# Mutations in a minibinder against camphor resistance protein CrcB

The target, CrcB from Hyphomicrobiales, possibly one domain of it: MICLTGVRAMAADGLITVRSSYAAKETMERLEAEVKAKGLTVFARVDHTAGAAAVGLRLRPTDLLIFGNAKGGTPLMQAAQTISIDLPLKAMVWQDESGAAWLSYNDPAWLAKRHGLGSDVQPTVDALSGALRALAKAAAGIP

The starting 81-residue minibinder: MSIFEELKRKLGDPDITDEDMKRLYKAAEKELKRRHKAGESGTKASKKLANIAIGLFAYLKFPEPDFRAKLARSMRRLLAQ

Predicted structure:
């Protein structure tokens, strides 16, 4: 479990989660804005809460952003085509039962390991990890 | 001097500047374009250079010192292979 300000209660392997200083709606708006400001493409936004409501079910705020560009993803897919199932990158913003908001994303190092990638792509993996961390910090209001 | 020799020398220099890094990035991108036009984009060397170019781009885009240090290390390791 990675210990950060606002430590998450449960960890899934390869999932990085940070506490947001903002409500879930504002956190997602900030994330999307920062992604665009960095010159990345937003491919999709999936509002799972609205999806649940459409079938008569309640889900606390749960929102997913899918984003990236081919420059960052293509070297990984060239090295292991199967990593394409985990790309483009994505991050989710969600509210827990106490009302706290969180931002979660897949650790690119974990994804690389999942698909058998090694040192040949390590600069790309590190670049994606740093980019995700920077985007998450900006969106969540972490200094 | 080859792009790989220049990259090895410059990324090993503890006094390298951001301007040096920008110049390296532009050189790597130019060489990737040349290799693509020459039908060499699928070679091991071209893939290595593409990964280095991504590292250089991220180094310039995200200035956090710990991240930059980690990234420089991974680029140096790849170049040493």
């Amino acid at each position: 479990m990675i210990c950060l300000t606002g430590v998450r209660a449960m960890a899934a392997d390869g999932l990085i989660t940070v506490r947001s200083s903002y409500a879930a709606k504002e956190t997602m708006e900030r994330l999307e804005a920062e992604v665009k400001a960095k010159g990345l493409t937003v491919f999709a936004r999936v509002d799972h809460t609205a999806g649940a409501a459409a079938v008569g079910l309640r889900l606390r705020p749960t929102d997913l952003l899918i984003f990236g560009n081919a420059k960052g993803g293509t070297p990984l897919m060239q090295a292991a085509q199967t990593i394409s199932i985990d790309l483009p990158l994505k991050a989710m913003v969600w509210q827990d039962e106490s009302g706290a908001a969180w931002l979660s994303y897949n650790d690119p190092a974990w994804l690389a390991k999942r698909h058998g990638l090694g040192s040949d792509v390590q600069p790309t993996v590190d670049a994606l990890s740093g980019a995700l961390r920077a985007l998450a910090k900006a969106a969540a209001g972490i200094p | 001097m080859s792009i790989f020799e220049e990259l090895k020398r410059k990324l090993g220099d503890p006094d390298i500047t951001d301007e040096d890094m920008k110049r390296l990035y532009k050189a790597a991108e130019k060489e990737l374009k040349r290799r693509h036009k020459a039908g060499e984009s699928g070679t091991k060397a071209s893939k290595k250079l593409a990964n280095i170019a991504i590292g250089l781009f991220a180094y310039l885009k995200f200035p956090e010192p710990d991240f930059r240090a980690k990234l420089a290390r991974s680029m140096r390791r790849l170049l040493a292979q």

The site runs along the target helix from Asp120 to Lys137, beside a helical stretch carrying Lys71, Gly72 and Pro75. Its middle is largely nonpolar, with Leu40, Ala127, Leu128 and Ala131, while Lys38, Asp126 and Arg133 add charge around it. The binder covers this surface mainly with helix 3, helix 4 and their connecting loop. All structures and binding outcomes here are computed rather than measured.

## Helix 3 and its neighbours

The first variant combines Asn51Met and Lys61Arg in helix 3, Phe67Arg in the loop and Ser74Asn in helix 4. The modelled interface deteriorates sharply, leaving no reliable pose. In the starting binder, Asn51 hydrogen bonds to target Thr124 and the Asp120 backbone, Ser74 bonds to target Asp126, and Phe67 rests on the long target helix. Disturbing any of these could matter, but the mutations cannot be separated.

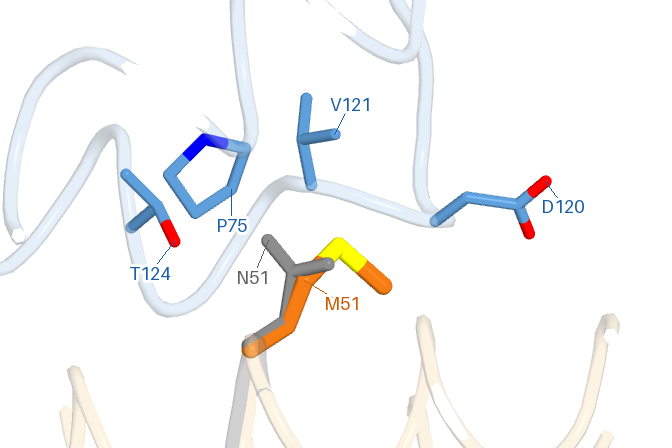
Asn51Met laid onto the earlier pose near target Pro75, Asp120, Val121 and Thr124, with the old side chain gray, the new one orange and target residues blue. Throughout, dashed lines are the polar contacts of just the one model drawn; the description keeps to bonds found in a majority of the models.

Ala58Trp, in helix 3, comes out behind the starting design in the prediction. Alanine touches only target Ala127, whereas the indole also reaches Leu40, Leu128 and Ala131. That looks chemically suitable, so the contacts do not explain the loss.

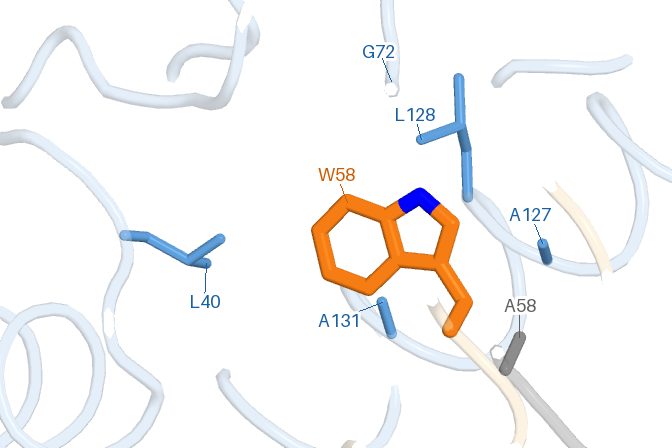
Ala58Trp with target Leu40, Gly72, Ala127, Leu128 and Ala131.

Ala58Trp together with Asn51Leu, Ile54Ser and Leu71Thr is predicted to be beneficial, and this variant becomes the incumbent. The tryptophan now extends to target Leu89 and hydrogen bonds to the Gly72 backbone, as does binder Ser54. Binder Leu51 lies against target Pro75 and Val121, while Thr71 in helix 4 only grazes the surface. Perhaps smaller side chains at 54 and 71 let the indole settle in, but no single mutation can take the credit.

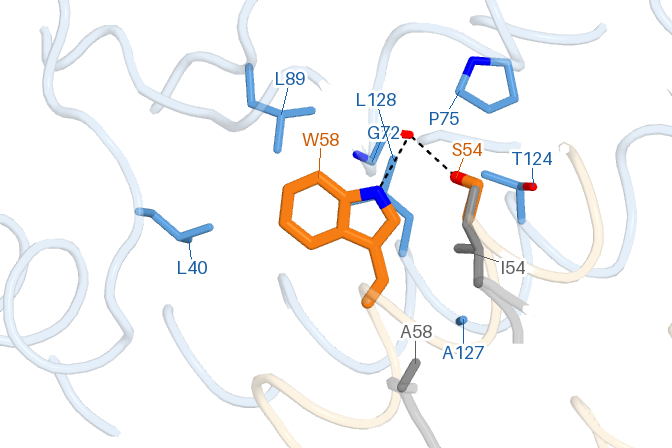
Ala58Trp and Ile54Ser among target Leu40, Gly72, Pro75, Leu89, Thr124, Ala127 and Leu128.

## Helix 2 and the interface loop

Arg23Asn, in helix 2, is predicted to be neutral and is not kept. Neither side chain has a lasting contact with the target, which probably accounts for the indifference.

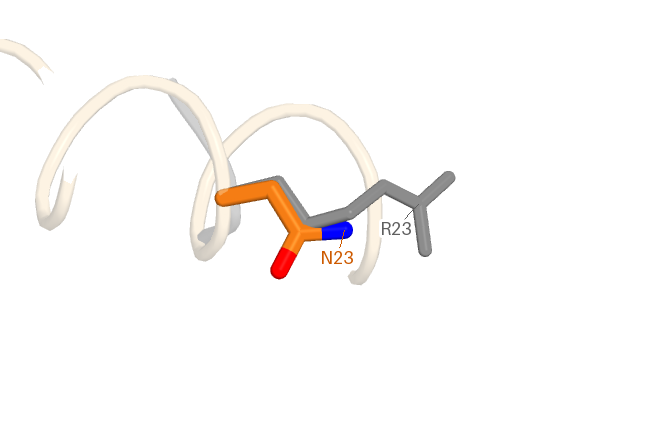
Arg23Asn, with no target residue near enough to draw.

The loop mutation Asp66Glu comes out level in the prediction, so aspartate stays. Its salt bridge to target Arg133 disappears with the longer glutamate, suggesting that this ion pair contributes little.

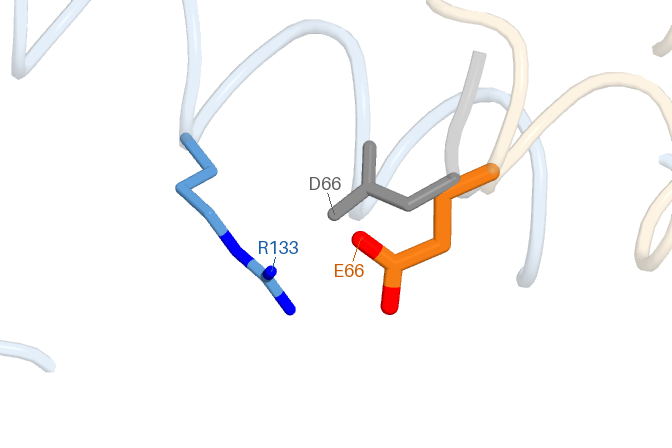
Asp66Glu beside target Arg133.

With Phe67Asn, one residue along, the modelled interface improves, and the mutation is carried forward. The phenyl ring lies on target Ser129, Gly130 and Arg133; asparagine merely brushes the helix, and binder Asp66 loses its salt bridge. Lost contacts hardly explain a gain, though a compact polar residue may be easier to accommodate here.

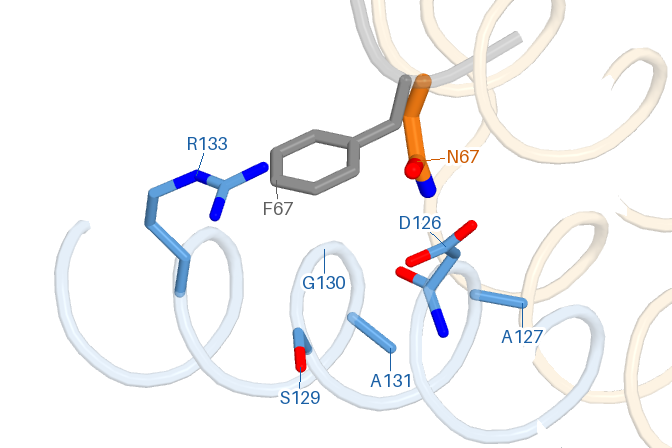
Phe67Asn with target Asp126, Ala127, Ser129, Gly130, Ala131 and Arg133.

The predicted effect of Pro65Ser, in the same loop, is positive, and it joins the incumbent. Proline has no steady partner, while serine sits against target Gly130. Binder Phe62 also gains target Leu40, and binder Glu64 forms a salt bridge with target Lys38, despite approaching the like-charged Glu34. Releasing proline's backbone constraint may let the whole loop fit better.

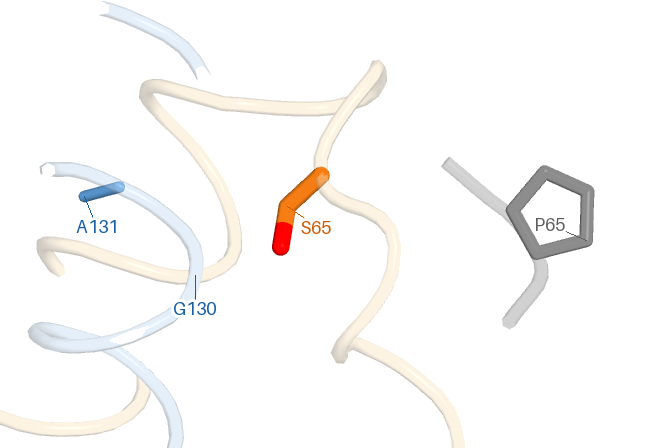
Pro65Ser near target Gly130 and Ala131, with the old binder laid onto the new pose.

## The contact faces of helices 3 and 4

Thr71Glu is predicted to be strongly deleterious. In the incumbent, this helix 4 threonine now touches target Ala127 and hydrogen bonds to its backbone; with glutamate, the binder cannot be placed with confidence. A longer, charged side chain probably fits poorly so near target Asp126.

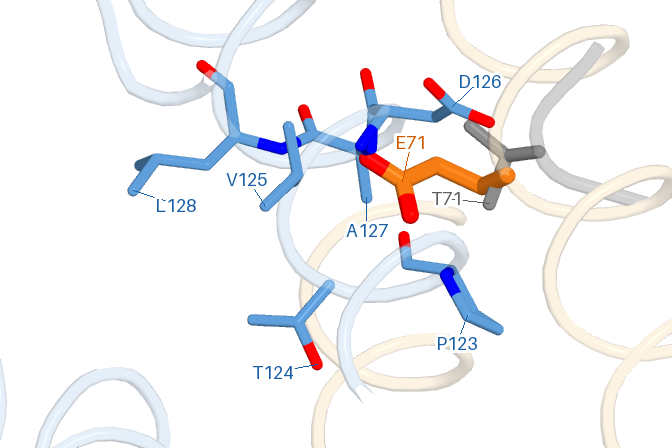
Thr71Glu laid onto the earlier pose, beside target residues Pro123 through Leu128.

A variant carrying Ala50Gly, Leu51Tyr, Ser65Arg and Lys70Arg comes out behind in the prediction. In helix 3, glycine nearly loses target Pro75, although tyrosine adds target Ala79. Binder Arg65 gives up the contact with target Gly130, and Arg70 in helix 4 trades a salt bridge to target Asp126 for proximity to the positive Arg133. Both poorer packing and repulsion are plausible causes.

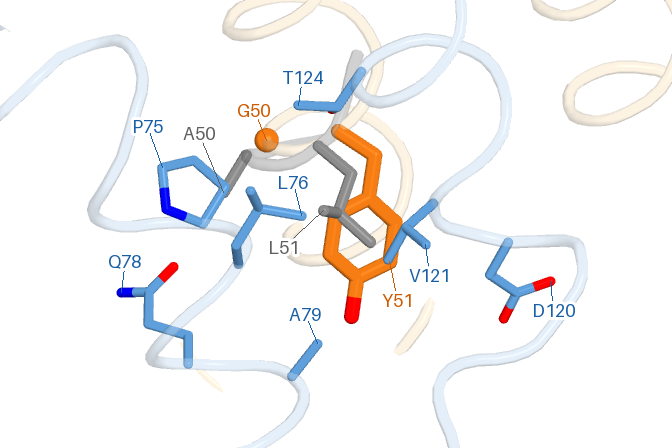
Leu51Tyr and Ala50Gly with target Pro75, Ala79, Asp120, Val121 and Thr124.

The modelled interface deteriorates with Ser54Gly, Trp58Leu, Thr71Leu and Ser74Asp. Both helix 3 substitutions remove hydrogen bonds to the target Gly72 backbone, and binder Leu58 falls short of target Leu40 and Leu89. In helix 4, Leu71 loses the bond to target Ala127, while Asp74 sets a carboxylate beside target Asp126. The cost cannot be assigned to one change.

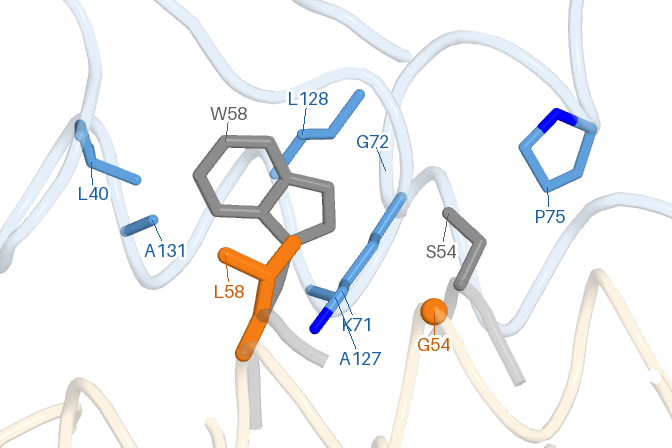
Trp58Leu and Ser54Gly with target Leu40, Lys71, Gly72, Ala127 and Leu128.

Trp58Phe alone is predicted to be neutral, and the incumbent keeps tryptophan. Phenylalanine still covers target Gly72, Ala127 and Leu128, without the hydrogen bond or the reach to Leu40 and Leu89. An aromatic ring over the middle of the site seems sufficient in this background.

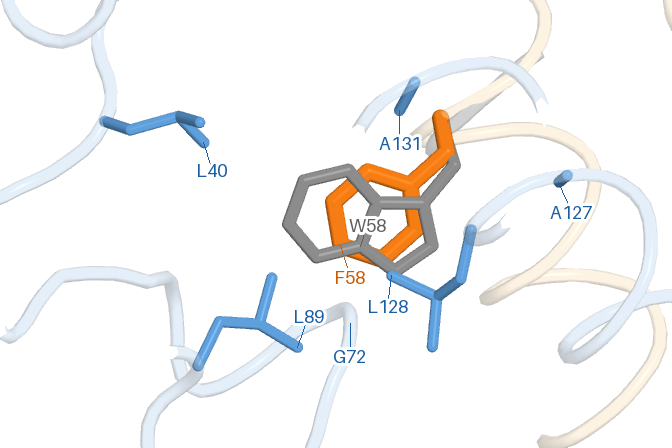
Trp58Phe among target Leu40, Gly72, Leu89, Ala127, Leu128 and Ala131.

## The flanks of the central patch

Glu29Tyr in helix 2, Glu64Ile and Ser65His in the loop, and Met75Tyr in helix 4 together have a strongly negative predicted effect. The glutamates' salt bridges to target Lys71 and Lys38 are lost, although binder Tyr29 bonds to the Lys71 backbone. Histidine leaves target Gly130, and binder Tyr75 simply retains target Pro123. Losing charge complementarity may contribute, but neither glutamate is tested alone.

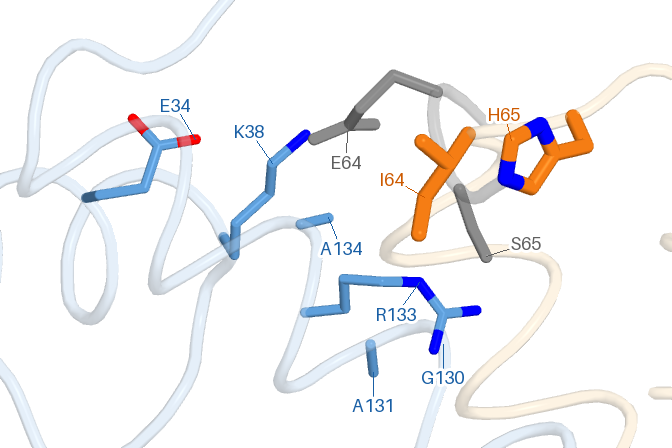
Glu64Ile and Ser65His with target Glu34, Lys38, Gly130, Arg133 and Ala134.

Phe57Trp, in helix 3, leaves the modelled interface about as good as before and is not adopted. Either ring lies against target Leu40, Asn69 and Lys71. The indole loses target Gly72 and finds no new partner, so its extra bulk appears to buy nothing.

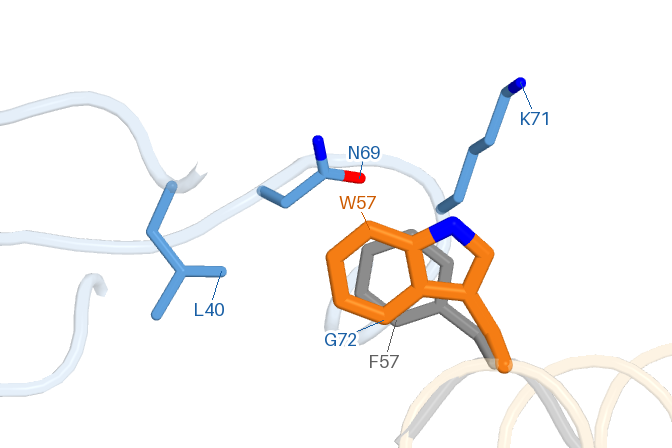
Phe57Trp with target Leu40, Asn69, Lys71 and Gly72.

Combining Ala50Val, Leu51Ile, Phe62Leu and Lys70Arg is predicted to be deleterious. The branched helix 3 residues both keep target Pro75, but leucine in the loop misses target Leu40 and Leu135, which phenylalanine reaches. Binder Arg70 again loses the salt bridge to target Asp126 and approaches Arg133. Positions 62 and 70 are reasonable suspects, though neither is isolated here.

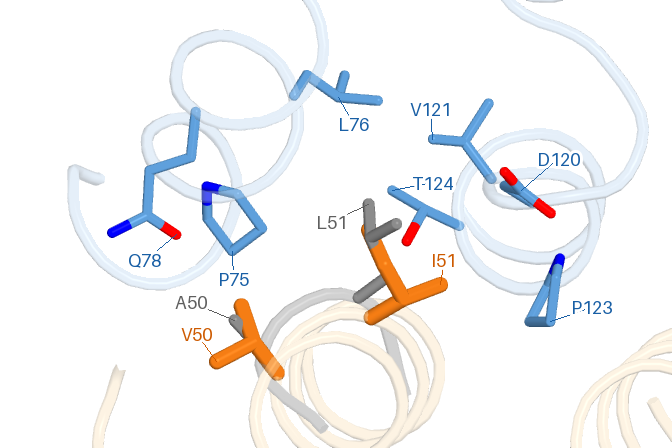
Leu51Ile and Ala50Val with target Pro75, Asp120, Val121, Pro123 and Thr124.

Leu51Asn, restoring the starting residue in helix 3, comes out far behind in the prediction. Leucine spans target Pro75, Asp120 and Val121, whereas the asparagine variant has no dependable pose. Asparagine makes hydrogen bonds in the starting complex, so the remodelled interface seems to have come to rely on nonpolar packing here.

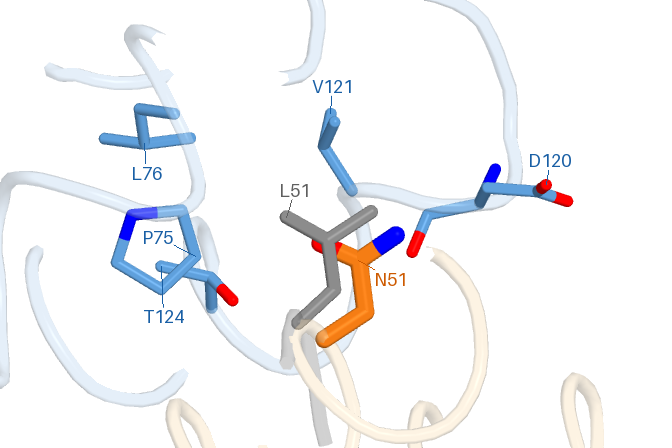
Leu51Asn laid onto the earlier pose, with target Pro75, Leu76, Asp120, Val121 and Thr124.

With Phe62His in the loop, the modelled interface deteriorates severely. Phenylalanine nestles among target Lys38, Leu40, Ala131, Ala134 and Leu135. Histidine retains only Ala134, and binder Glu64 loses its salt bridge to target Lys38. The smaller, polar ring is probably a poor anchor on this mostly hydrophobic patch.

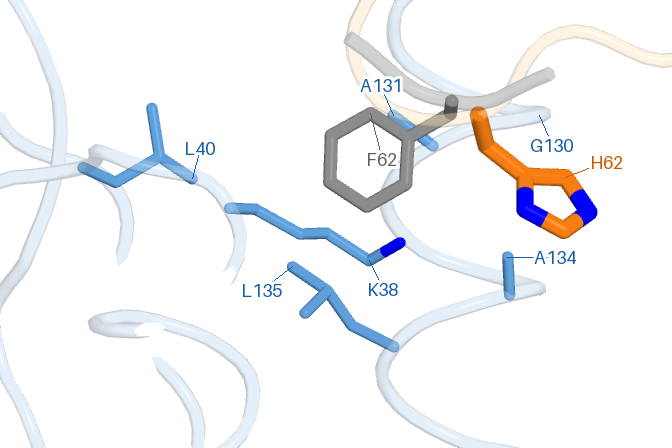
Phe62His with target Lys38, Leu40, Ala131, Ala134 and Leu135.

Back in helix 3, the predicted effect of Leu51Lys is strongly negative. Leucine's packing on target Pro75 and Val121 gives way to a complex with no trustworthy arrangement. Although target Asp120 is nearby, any attraction probably fails to repay partly burying a charge.

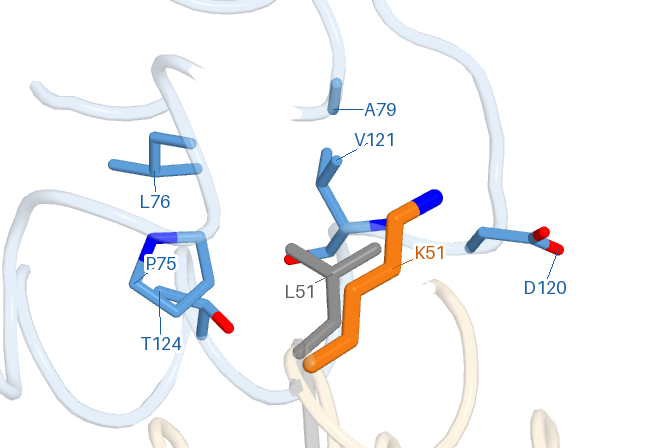
Leu51Lys laid onto the earlier pose, with target Pro75, Leu76, Ala79, Asp120, Val121 and Thr124.

## The whole interface

The best design carries Asn51Leu, Ile54Ser, Ala58Trp, Pro65Ser, Phe67Asn and Leu71Thr. It comes out far ahead of the start in the prediction, with a confidently modelled interface.

Its sequence: MSIFEELKRKLGDPDITDEDMKRLYKAAEKELKRRHKAGESGTKASKKLALIASGLFWYLKFPESDNRAKTARSMRRLLAQ

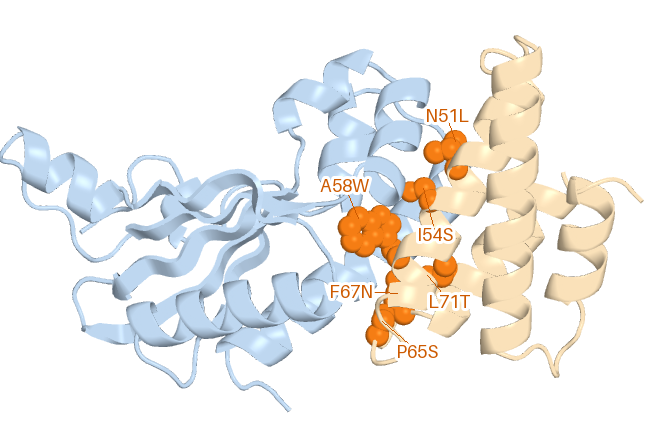
The final complex, with the target pale blue, the binder pale orange and side chains that differ from the start as orange spheres.

The predictions favor hydrophobic anchors along helix 3 and into the loop. The clearest are binder Leu51, against target Pro75 and Val121, and binder Phe62, against target Leu40 and Leu135. Either phenylalanine or tryptophan serves at 57 and 58, but Trp58 is favored only in company, here with Leu51, Ser54 and Thr71.

Around these anchors, the predictions favor small polar binder residues: Ser65 and Asn67 in the loop and, on less direct evidence, Ser54 and Thr71 bonding to the target backbone. Binder Glu29, Glu64 and Lys70 complement target Lys71, Lys38 and Asp126, though their individual worth is untested. The changes most clearly predicted to harm binding, and so to avoid, are a polar or charged residue at 51 once the surrounding packing is established, histidine at 62, and glutamate at 71.